The target is a protein kinase domain-containing protein from Faecalibacillus intestinalis.

Target sequence: MIVLELEVIKEIPQKRITLVRELDKRNIYIKKELKTYNKTIWEKLKQLDIEGIPHIYSIEENEDGLEIIEEYLACQTLSDILDEHTFSNLEAYQIIRQLCIILDVLHQQDPQITHRDIKPENIFYDGKQVYLFDFDIARNYIENQKKRYYGVRKSRLCSS

Starting nanobody (VHH), numbered sequentially rather than by an antibody scheme: QVQLQESGGGLVQAGGSLRLSCTYSGQTFSISELGWFRQAPGKERETVATITVNLGITQYADAVKGRFTISRDNAKDTVYLEMNSLKPEDTAVYYCASYINIYGVIDETNWGQGTQVTVSS

Predicted complex (target, then binder):
Amino acid sequence: MIVLELEVIKEIPQKRITLVRELDKRNIYIKKELKTYNKTIWEKLKQLDIEGIPHIYSIEENEDGLEIIEEYLACQTLSDILDEHTFSNLEAYQIIRQLCIILDVLHQQDPQITHRDIKPENIFYDGKQVYLFDFDIARNYIENQKKRYYGVRKSRLCSS
Amino acid sequence: QVQLQESGGGLVQAGGSLRLSCTYSGQTFSISELGWFRQAPGKERETVATITVNLGITQYADAVKGRFTISRDNAKDTVYLEMNSLKPEDTAVYYCASYINIYGVIDETNWGQGTQVTVSS
Repeated sequence: MIVLELEVIKEIPQKRITLVRELDKRNIYIKKELKTYNKTIWEKLKQLDIEGIPHIYSIEENEDGLEIIEEYLACQTLSDILDEHTFSNLEAYQIIRQLCIILDVLHQQDPQITHRDIKPENIFYDGKQVYLFDFDIARNYIENQKKRYYGVRKSRLCSS
Repeated sequence: QVQLQESGGGLVQAGGSLRLSCTYSGQTFSISELGWFRQAPGKERETVATITVNLGITQYADAVKGRFTISRDNAKDTVYLEMNSLKPEDTAVYYCASYINIYGVIDETNWGQGTQVTVSS
């Protein structure tokens, strides 16, 4: 289906996103407009279409920057869930396991893709699937030639 | 916004049962939690029960635990309150409400118009 025109539903400046909808349709999307970006990372994320990363529908570059249309996550962040709920040991394990799988796929890329901001506010959970959000500042490891740390102990939680 | 419509209220004798329904419509994509609240004449509105949309986590006021059950039918955009072992002190206007949470930064509450429940002794 060709996306011809999107209407703005709500701006969320705290996350630098805009909720949009196809005119006369019910589908909701996230629009990002980036002035600082690595287009190659975004194009690779779209190509990989990793389970647990919001689907990327389009990437358009223009004189003003990069426009990205991605999947709206109709679920809560881990931060919000944890304010009112305690996960069972099994559920916590499954959440951590899924995060490790997602990160492993990203780290296996050449050049390696790194997520700079892994925290409960950027992790979404719908009861079955974990999603990582906010790749706006993701970087290739080699590009910076410095150590990168993705929160505390994520590599110790994955089998390495 | 979200529109909510309650139904199923009425008069019932103590010890009886009643099921309230609330249909919700509009911009429902961002509803994170639904709830039932009640207000007796001259009293403040109080929480009765809540349910989270994705995980189905329920919470109940102490006064209704074991007697009331909140549930949701995702296919029908409807939330229910099953009320058993009703007491005269359960007499109130019952309101449905939706909590909208968008990406952890937008919080909004929408209210229905309410449905009367009267429990006679």

All structures and outcomes described here are computed predictions, and none has been measured.

The first candidate changes Y103→F in the binder's CDR3, and predicted binding is far weaker. In the starting design, Y103 lies among target residues I17, I30, Y72, L73, F124 and F133, with a hydrogen bond to the L73 backbone. Phenylalanine keeps the ring but lacks the hydroxyl, and no reliable complex is predicted. This largely hydrophobic pocket may therefore also need a polar group to anchor its occupant. The starting design remains the current lead.

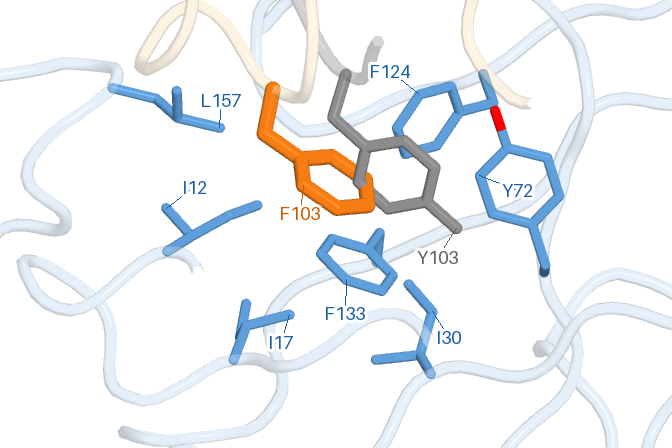
Y103→F near target I17, I30, Y72, F124 and F133, with the old side chain gray, the new one orange and target residues blue. Each close-up shows one of several predicted models, with close polar atoms joined by dashes; a bond that most other predictions lack is treated as absent in the text.

With S32→G in CDR1, the candidate comes out behind in the prediction. The serine rests against target Q76, whereas the glycine variant cannot be placed with confidence. Losing the side chain removes that contact and may also loosen the loop.

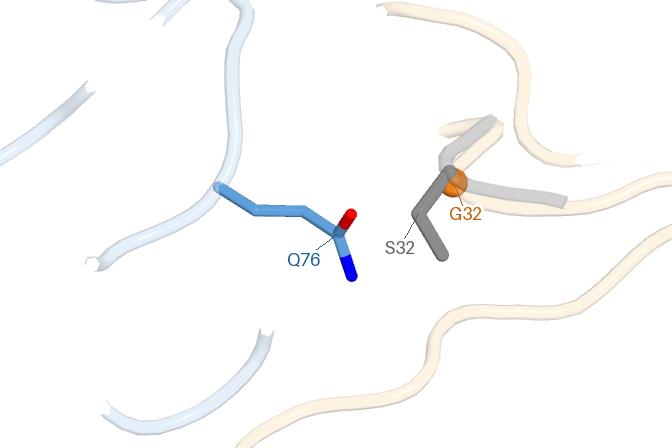
S32→G beside target Q76, with the variant laid onto the earlier design's pose.

Y103→R and D107→E, both in CDR3, together give a better predicted binder. R103 keeps the tyrosine's contacts with target I17, I30, F124 and F133 but gives up Y72 and L73. It adds a salt bridge to target E70, a hydrogen bond to the E71 backbone and, through its own backbone, another to K15. Arginine plausibly suits the pocket because its long stem can line the hydrophobic wall while its tip reaches an acid.

Binder D107 has no persistent contact, but the longer E107 forms a salt bridge with target K10, which binder E108 loses. As the pose shifts, binder I100 meets target Y72 and V105 meets I12, while N54 leaves C75. The credit cannot be divided between the changes, and both pass into the current lead.

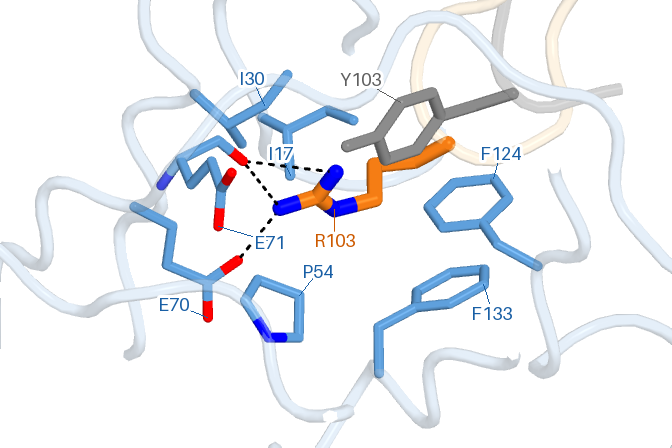
Y103→R among target I17, I30, E70, E71, F124 and F133.

Predicted binding is weaker with L55→T in CDR2. The leucine covers a patch formed by target I81, on a helix, with Y125 and G127. Threonine touches only target D126 and is probably too short and polar to fill the same space.

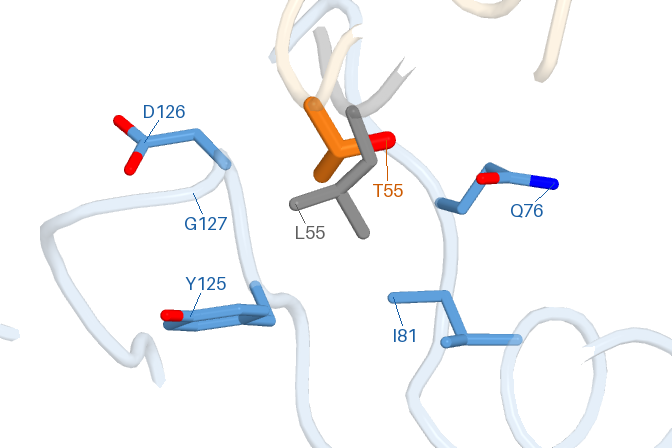
L55→T near target I81, Y125, D126 and G127.

A candidate combining N101→R and V105→I in CDR3 falls far behind in the prediction. In the current lead, N101 sits against target C75 and its backbone hydrogen-bonds to Y72, while V105 touches target I12 and K15. Both replacements are bulkier and could crowd the loop, but without a dependable model of the complex neither can be singled out.

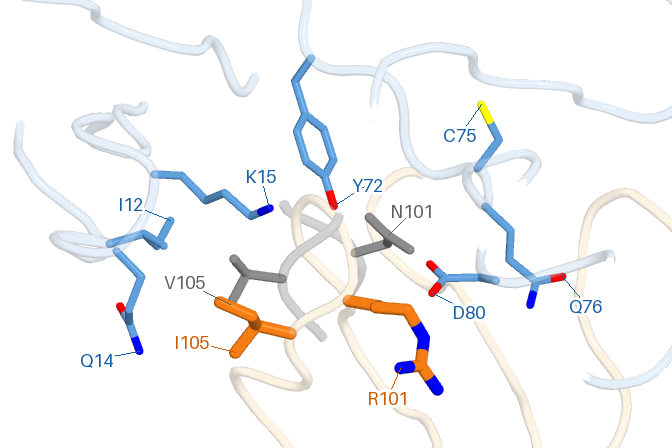
N101→R and V105→I near target I12, K15, Y72 and C75.

R103→L yields a poorer predicted binder. Leucine still reaches target I17, I30, F124 and F133, but the E70 salt bridge and the hydrogen bonds to E71 and K15 disappear. Binder I100 and N101 also lose side-chain contact with target Y72 and C75, although S30 gains contact with Y72. As with phenylalanine, hydrophobic filling seems less effective without a polar tip.

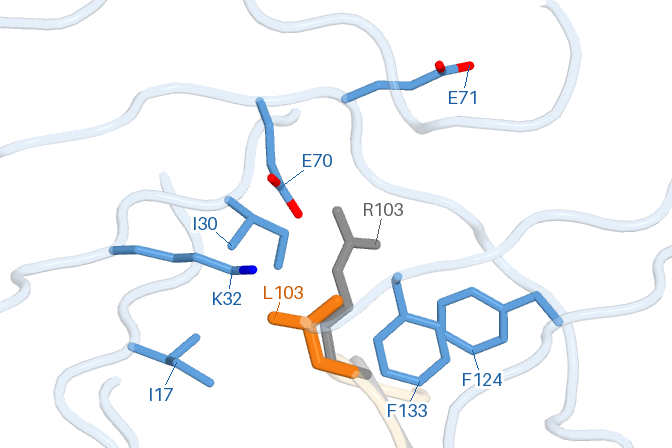
R103→L among target I17, I30, E70, E71, F124 and F133.

N54→H in CDR2, paired with T109→S in CDR3, leaves predicted binding about the same. Histidine retains the asparagine's contact with target D126 and extends to A74 and C75, while position 109 makes no lasting contact as either residue. Binder L55 gains target D126, but N101 loses C75, so gains and losses may cancel. Neither change is carried forward.

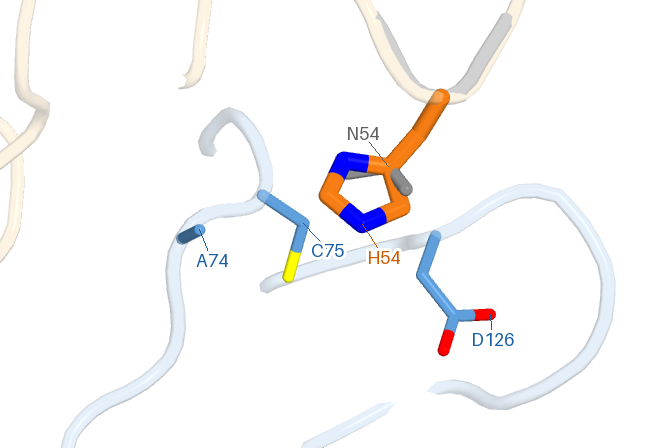
N54→H beside target A74, C75 and D126.

After N101→A, predicted binding is far weaker. The asparagine lies along the target loop bearing Y72 and C75, and the alanine variant has no well-defined position on the target. Alanine could in principle keep the backbone hydrogen bond to Y72, so the side chain itself appears to matter, perhaps by seating CDR3 against C75.

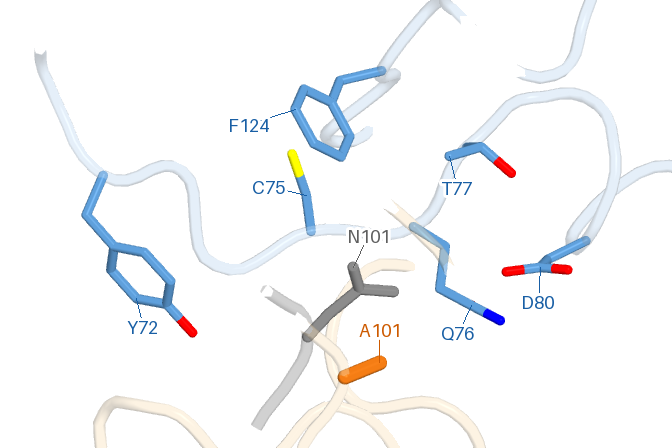
N101→A near target Y72, C75, Q76 and T77.

The candidate carrying L55→H is a much poorer predicted binder. Histidine abandons target I81, Y125 and G127 for D126, K128 and Q129, hydrogen-bonding to D126. The pose shifts, and binder F29 loses target R26, S30 its hydrogen bond to Y72, and T52 its contact with Q76, while other contacts form with Y72, C75 and D126. As with threonine, polar contacts appear to be a poor exchange for covering the hydrophobic patch.

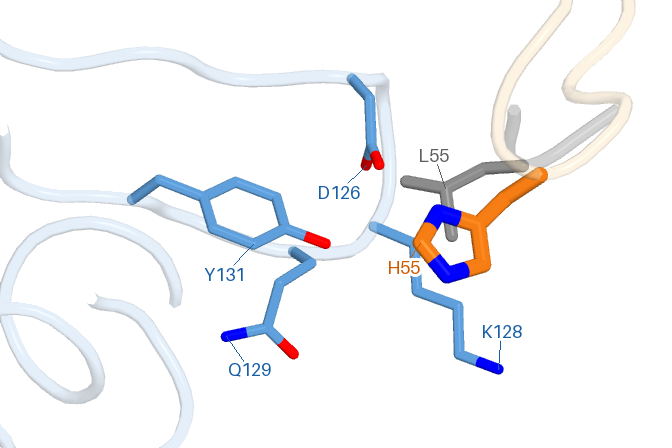
L55→H near target D126, K128 and Q129, with the old binder laid onto the new pose.

G26→Y in CDR1 and N101→K in CDR3 together come out behind in the prediction. The backbone of G26 hydrogen-bonds to target R26, whereas tyrosine makes no steady contact. K101 trades the asparagine's hold on target Y72 and C75 for a salt bridge with D80. In the shifted pose, binder F29 moves from target R26 to I9, K10 and L19, while I100 leaves Y72 and I102 leaves K10. The new charge pair apparently does not offset the losses, to which either change may contribute.

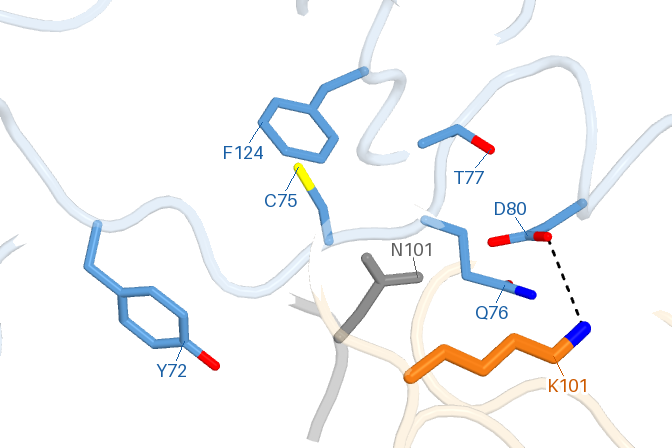
N101→K near target Y72, C75 and D80.

Predicted binding is much weaker when I100→W and I106→D are combined in CDR3. In the current lead, I100 touches target Y72 and I106 only grazes target D80. The variant gives no trustworthy arrangement of the two proteins. Tryptophan might be too large, or the aspartate might be repelled by D80, but the effects are not separable.

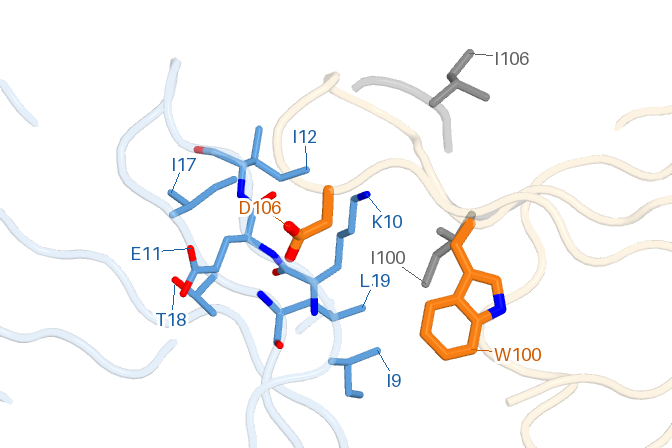
I100→W and I106→D near target I9, K10, I12 and L19, with the variant laid onto the earlier design's pose.

With I100→Y alone, predicted binding is stronger. Tyrosine keeps the isoleucine's contact with target Y72 and also reaches I9 and L19 on the target's strands. Its flat ring likely spans a hydrophobic surface that the shorter side chain only partly covers. Binder S32 additionally meets target A74, and R103 meets P54. This candidate becomes the current lead.

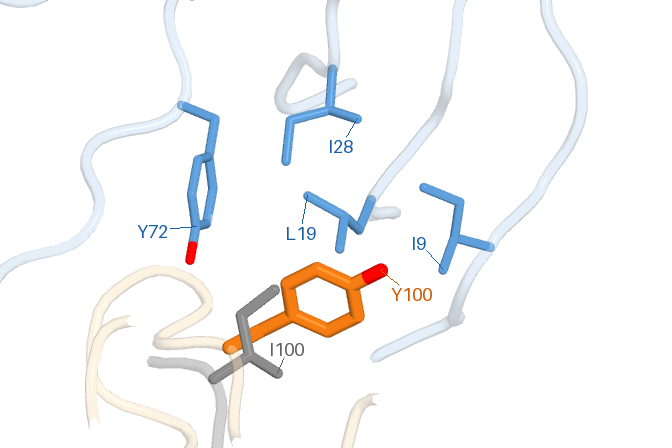
I100→Y among target I9, L19, I28 and Y72.

S32→G, now made in the Y100 background, comes out far behind in the prediction. The serine here rests on target A74, whereas the glycine variant adopts a different pose in which G32 merely brushes target I28. Glycine's flexibility may leave CDR1 less able to hold the binder's orientation, consistent with the earlier result.

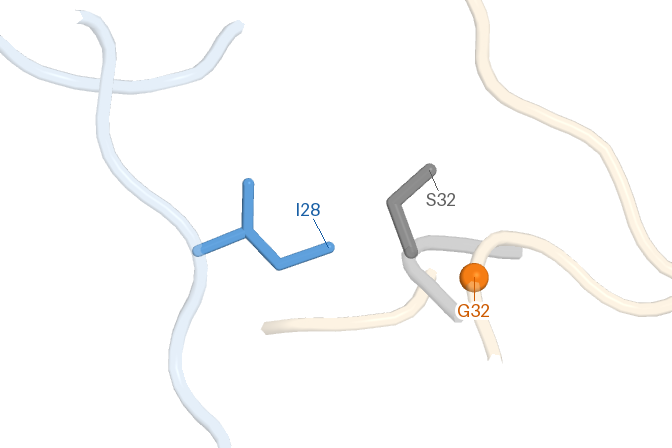
S32→G near target I28, with the old binder laid onto the new pose.

E108→V in CDR3 produces a far poorer predicted binder. Neither residue has a stable contact with the target in this background, yet the pose shifts and neighbouring E107 loses its contact with target I12. The contacts do little to explain so large an effect, which may arise through the loop's shape.

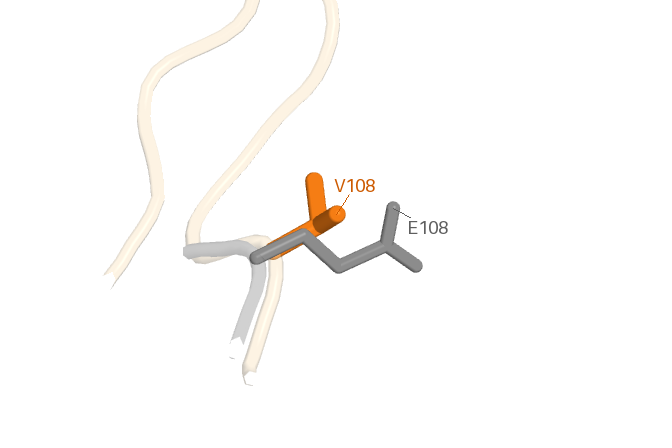
E108→V with the old binder laid onto the new pose and no target residue close enough to be drawn.

For Y100→M with I102→Y, both in CDR3, predicted binding is far weaker. In the current lead, Y100 covers target I9, L19 and Y72, and I102 fits among target K10, I12, I17 and L19. The variant's placement is too uncertain to assign new contacts. Loss of the ring at 100, crowding at 102, or both could be responsible.

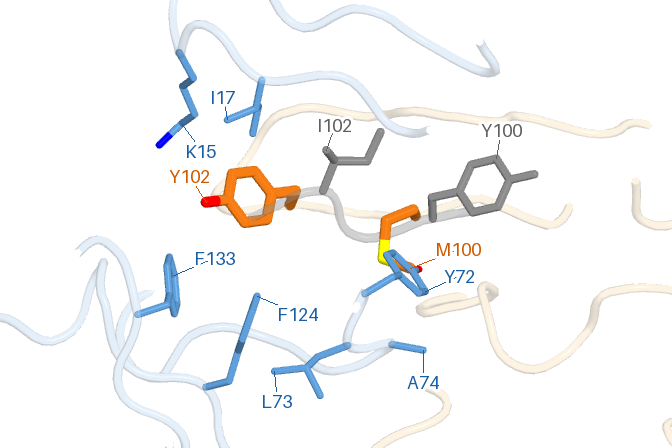
Y100→M and I102→Y near target I17, Y72, F124 and F133, with the variant laid onto the earlier design's pose.

The CDR3 changes N101→F and G104→P put the candidate far behind in the prediction. N101 hydrogen-bonds to target Y72 through its backbone and to the C75 backbone through its side chain. In a different pose, F101 touches target L73, A74, C75 and Y131 but makes neither bond. G104 lightly contacts target T77, D80 and F124, and proline keeps none of these. Proline may also distort the backbone next to R103, so either change could account for the result.

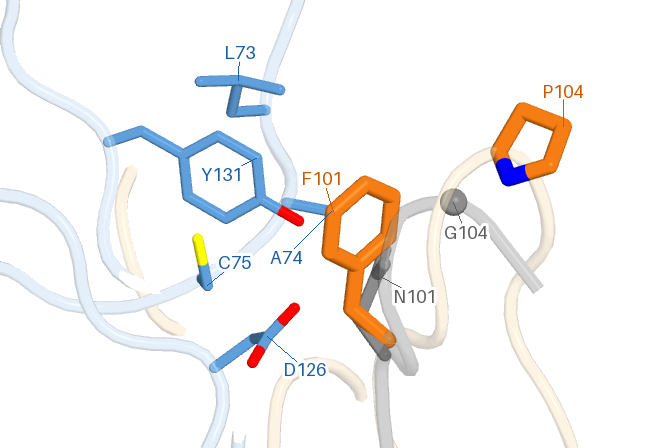
N101→F and G104→P near target L73, A74, C75 and Y131, with the old binder laid onto the new pose.

Y99→F in CDR3 comes out ahead in the prediction. Neither ring contacts the target consistently, so the effect of removing the hydroxyl is presumably indirect. Binder T47 in the framework and Q59 in CDR2 gain contact with target L157 on a helix, and Y100 reaches target K10, although E107 loses its K10 salt bridge. The change is kept.

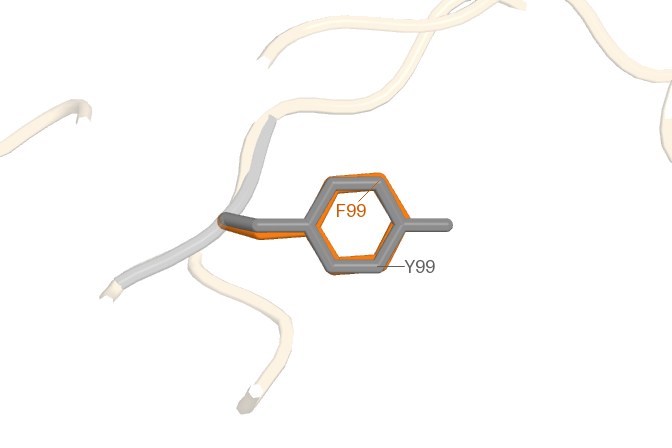
Y99→F with the old binder laid onto the new pose and no target residue close enough to be drawn.

The best design overall carries Y99→F, I100→Y, Y103→R and D107→E. It is a far better predicted binder than the starting nanobody, and its interface is modelled with confidence.

Final sequence: QVQLQESGGGLVQAGGSLRLSCTYSGQTFSISELGWFRQAPGKERETVATITVNLGITQYADAVKGRFTISRDNAKDTVYLEMNSLKPEDTAVYYCASFYNIRGVIEETNWGQGTQVTVSS

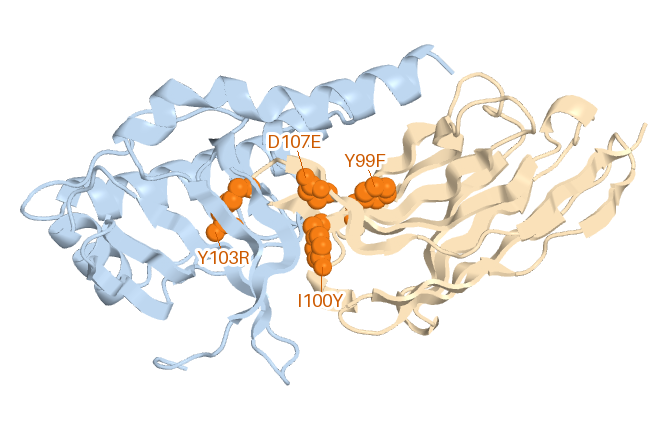
The final complex, with the target pale blue, the binder pale orange and side chains that differ from the start as orange spheres.

For this target, the predictions favor an interface centred on binder positions 100 to 103. Position 103 suits a long side chain with a polar tip, best represented by arginine, which lies against target I17, I30, F124 and F133 and pairs with E70. Tyrosine at 100 covers target I9, L19 and Y72, with I102 alongside on I12 and I17. Asparagine at 101 hydrogen-bonds to the target's Y72–C75 loop, and every candidate replacing it falls behind, though only alanine is tested alone.

Around this core, the predictions favor leucine at 55 over target I81 and Y125, serine at 32, and F99 and E108 despite their lack of direct contact. E107 lies against target K10 and I12 and hydrogen-bonds to Y149, but its own contribution is not isolated. The predictions disfavor purely hydrophobic residues at 103, polar replacements at 55, alanine at 101, glycine at 32 and valine at 108.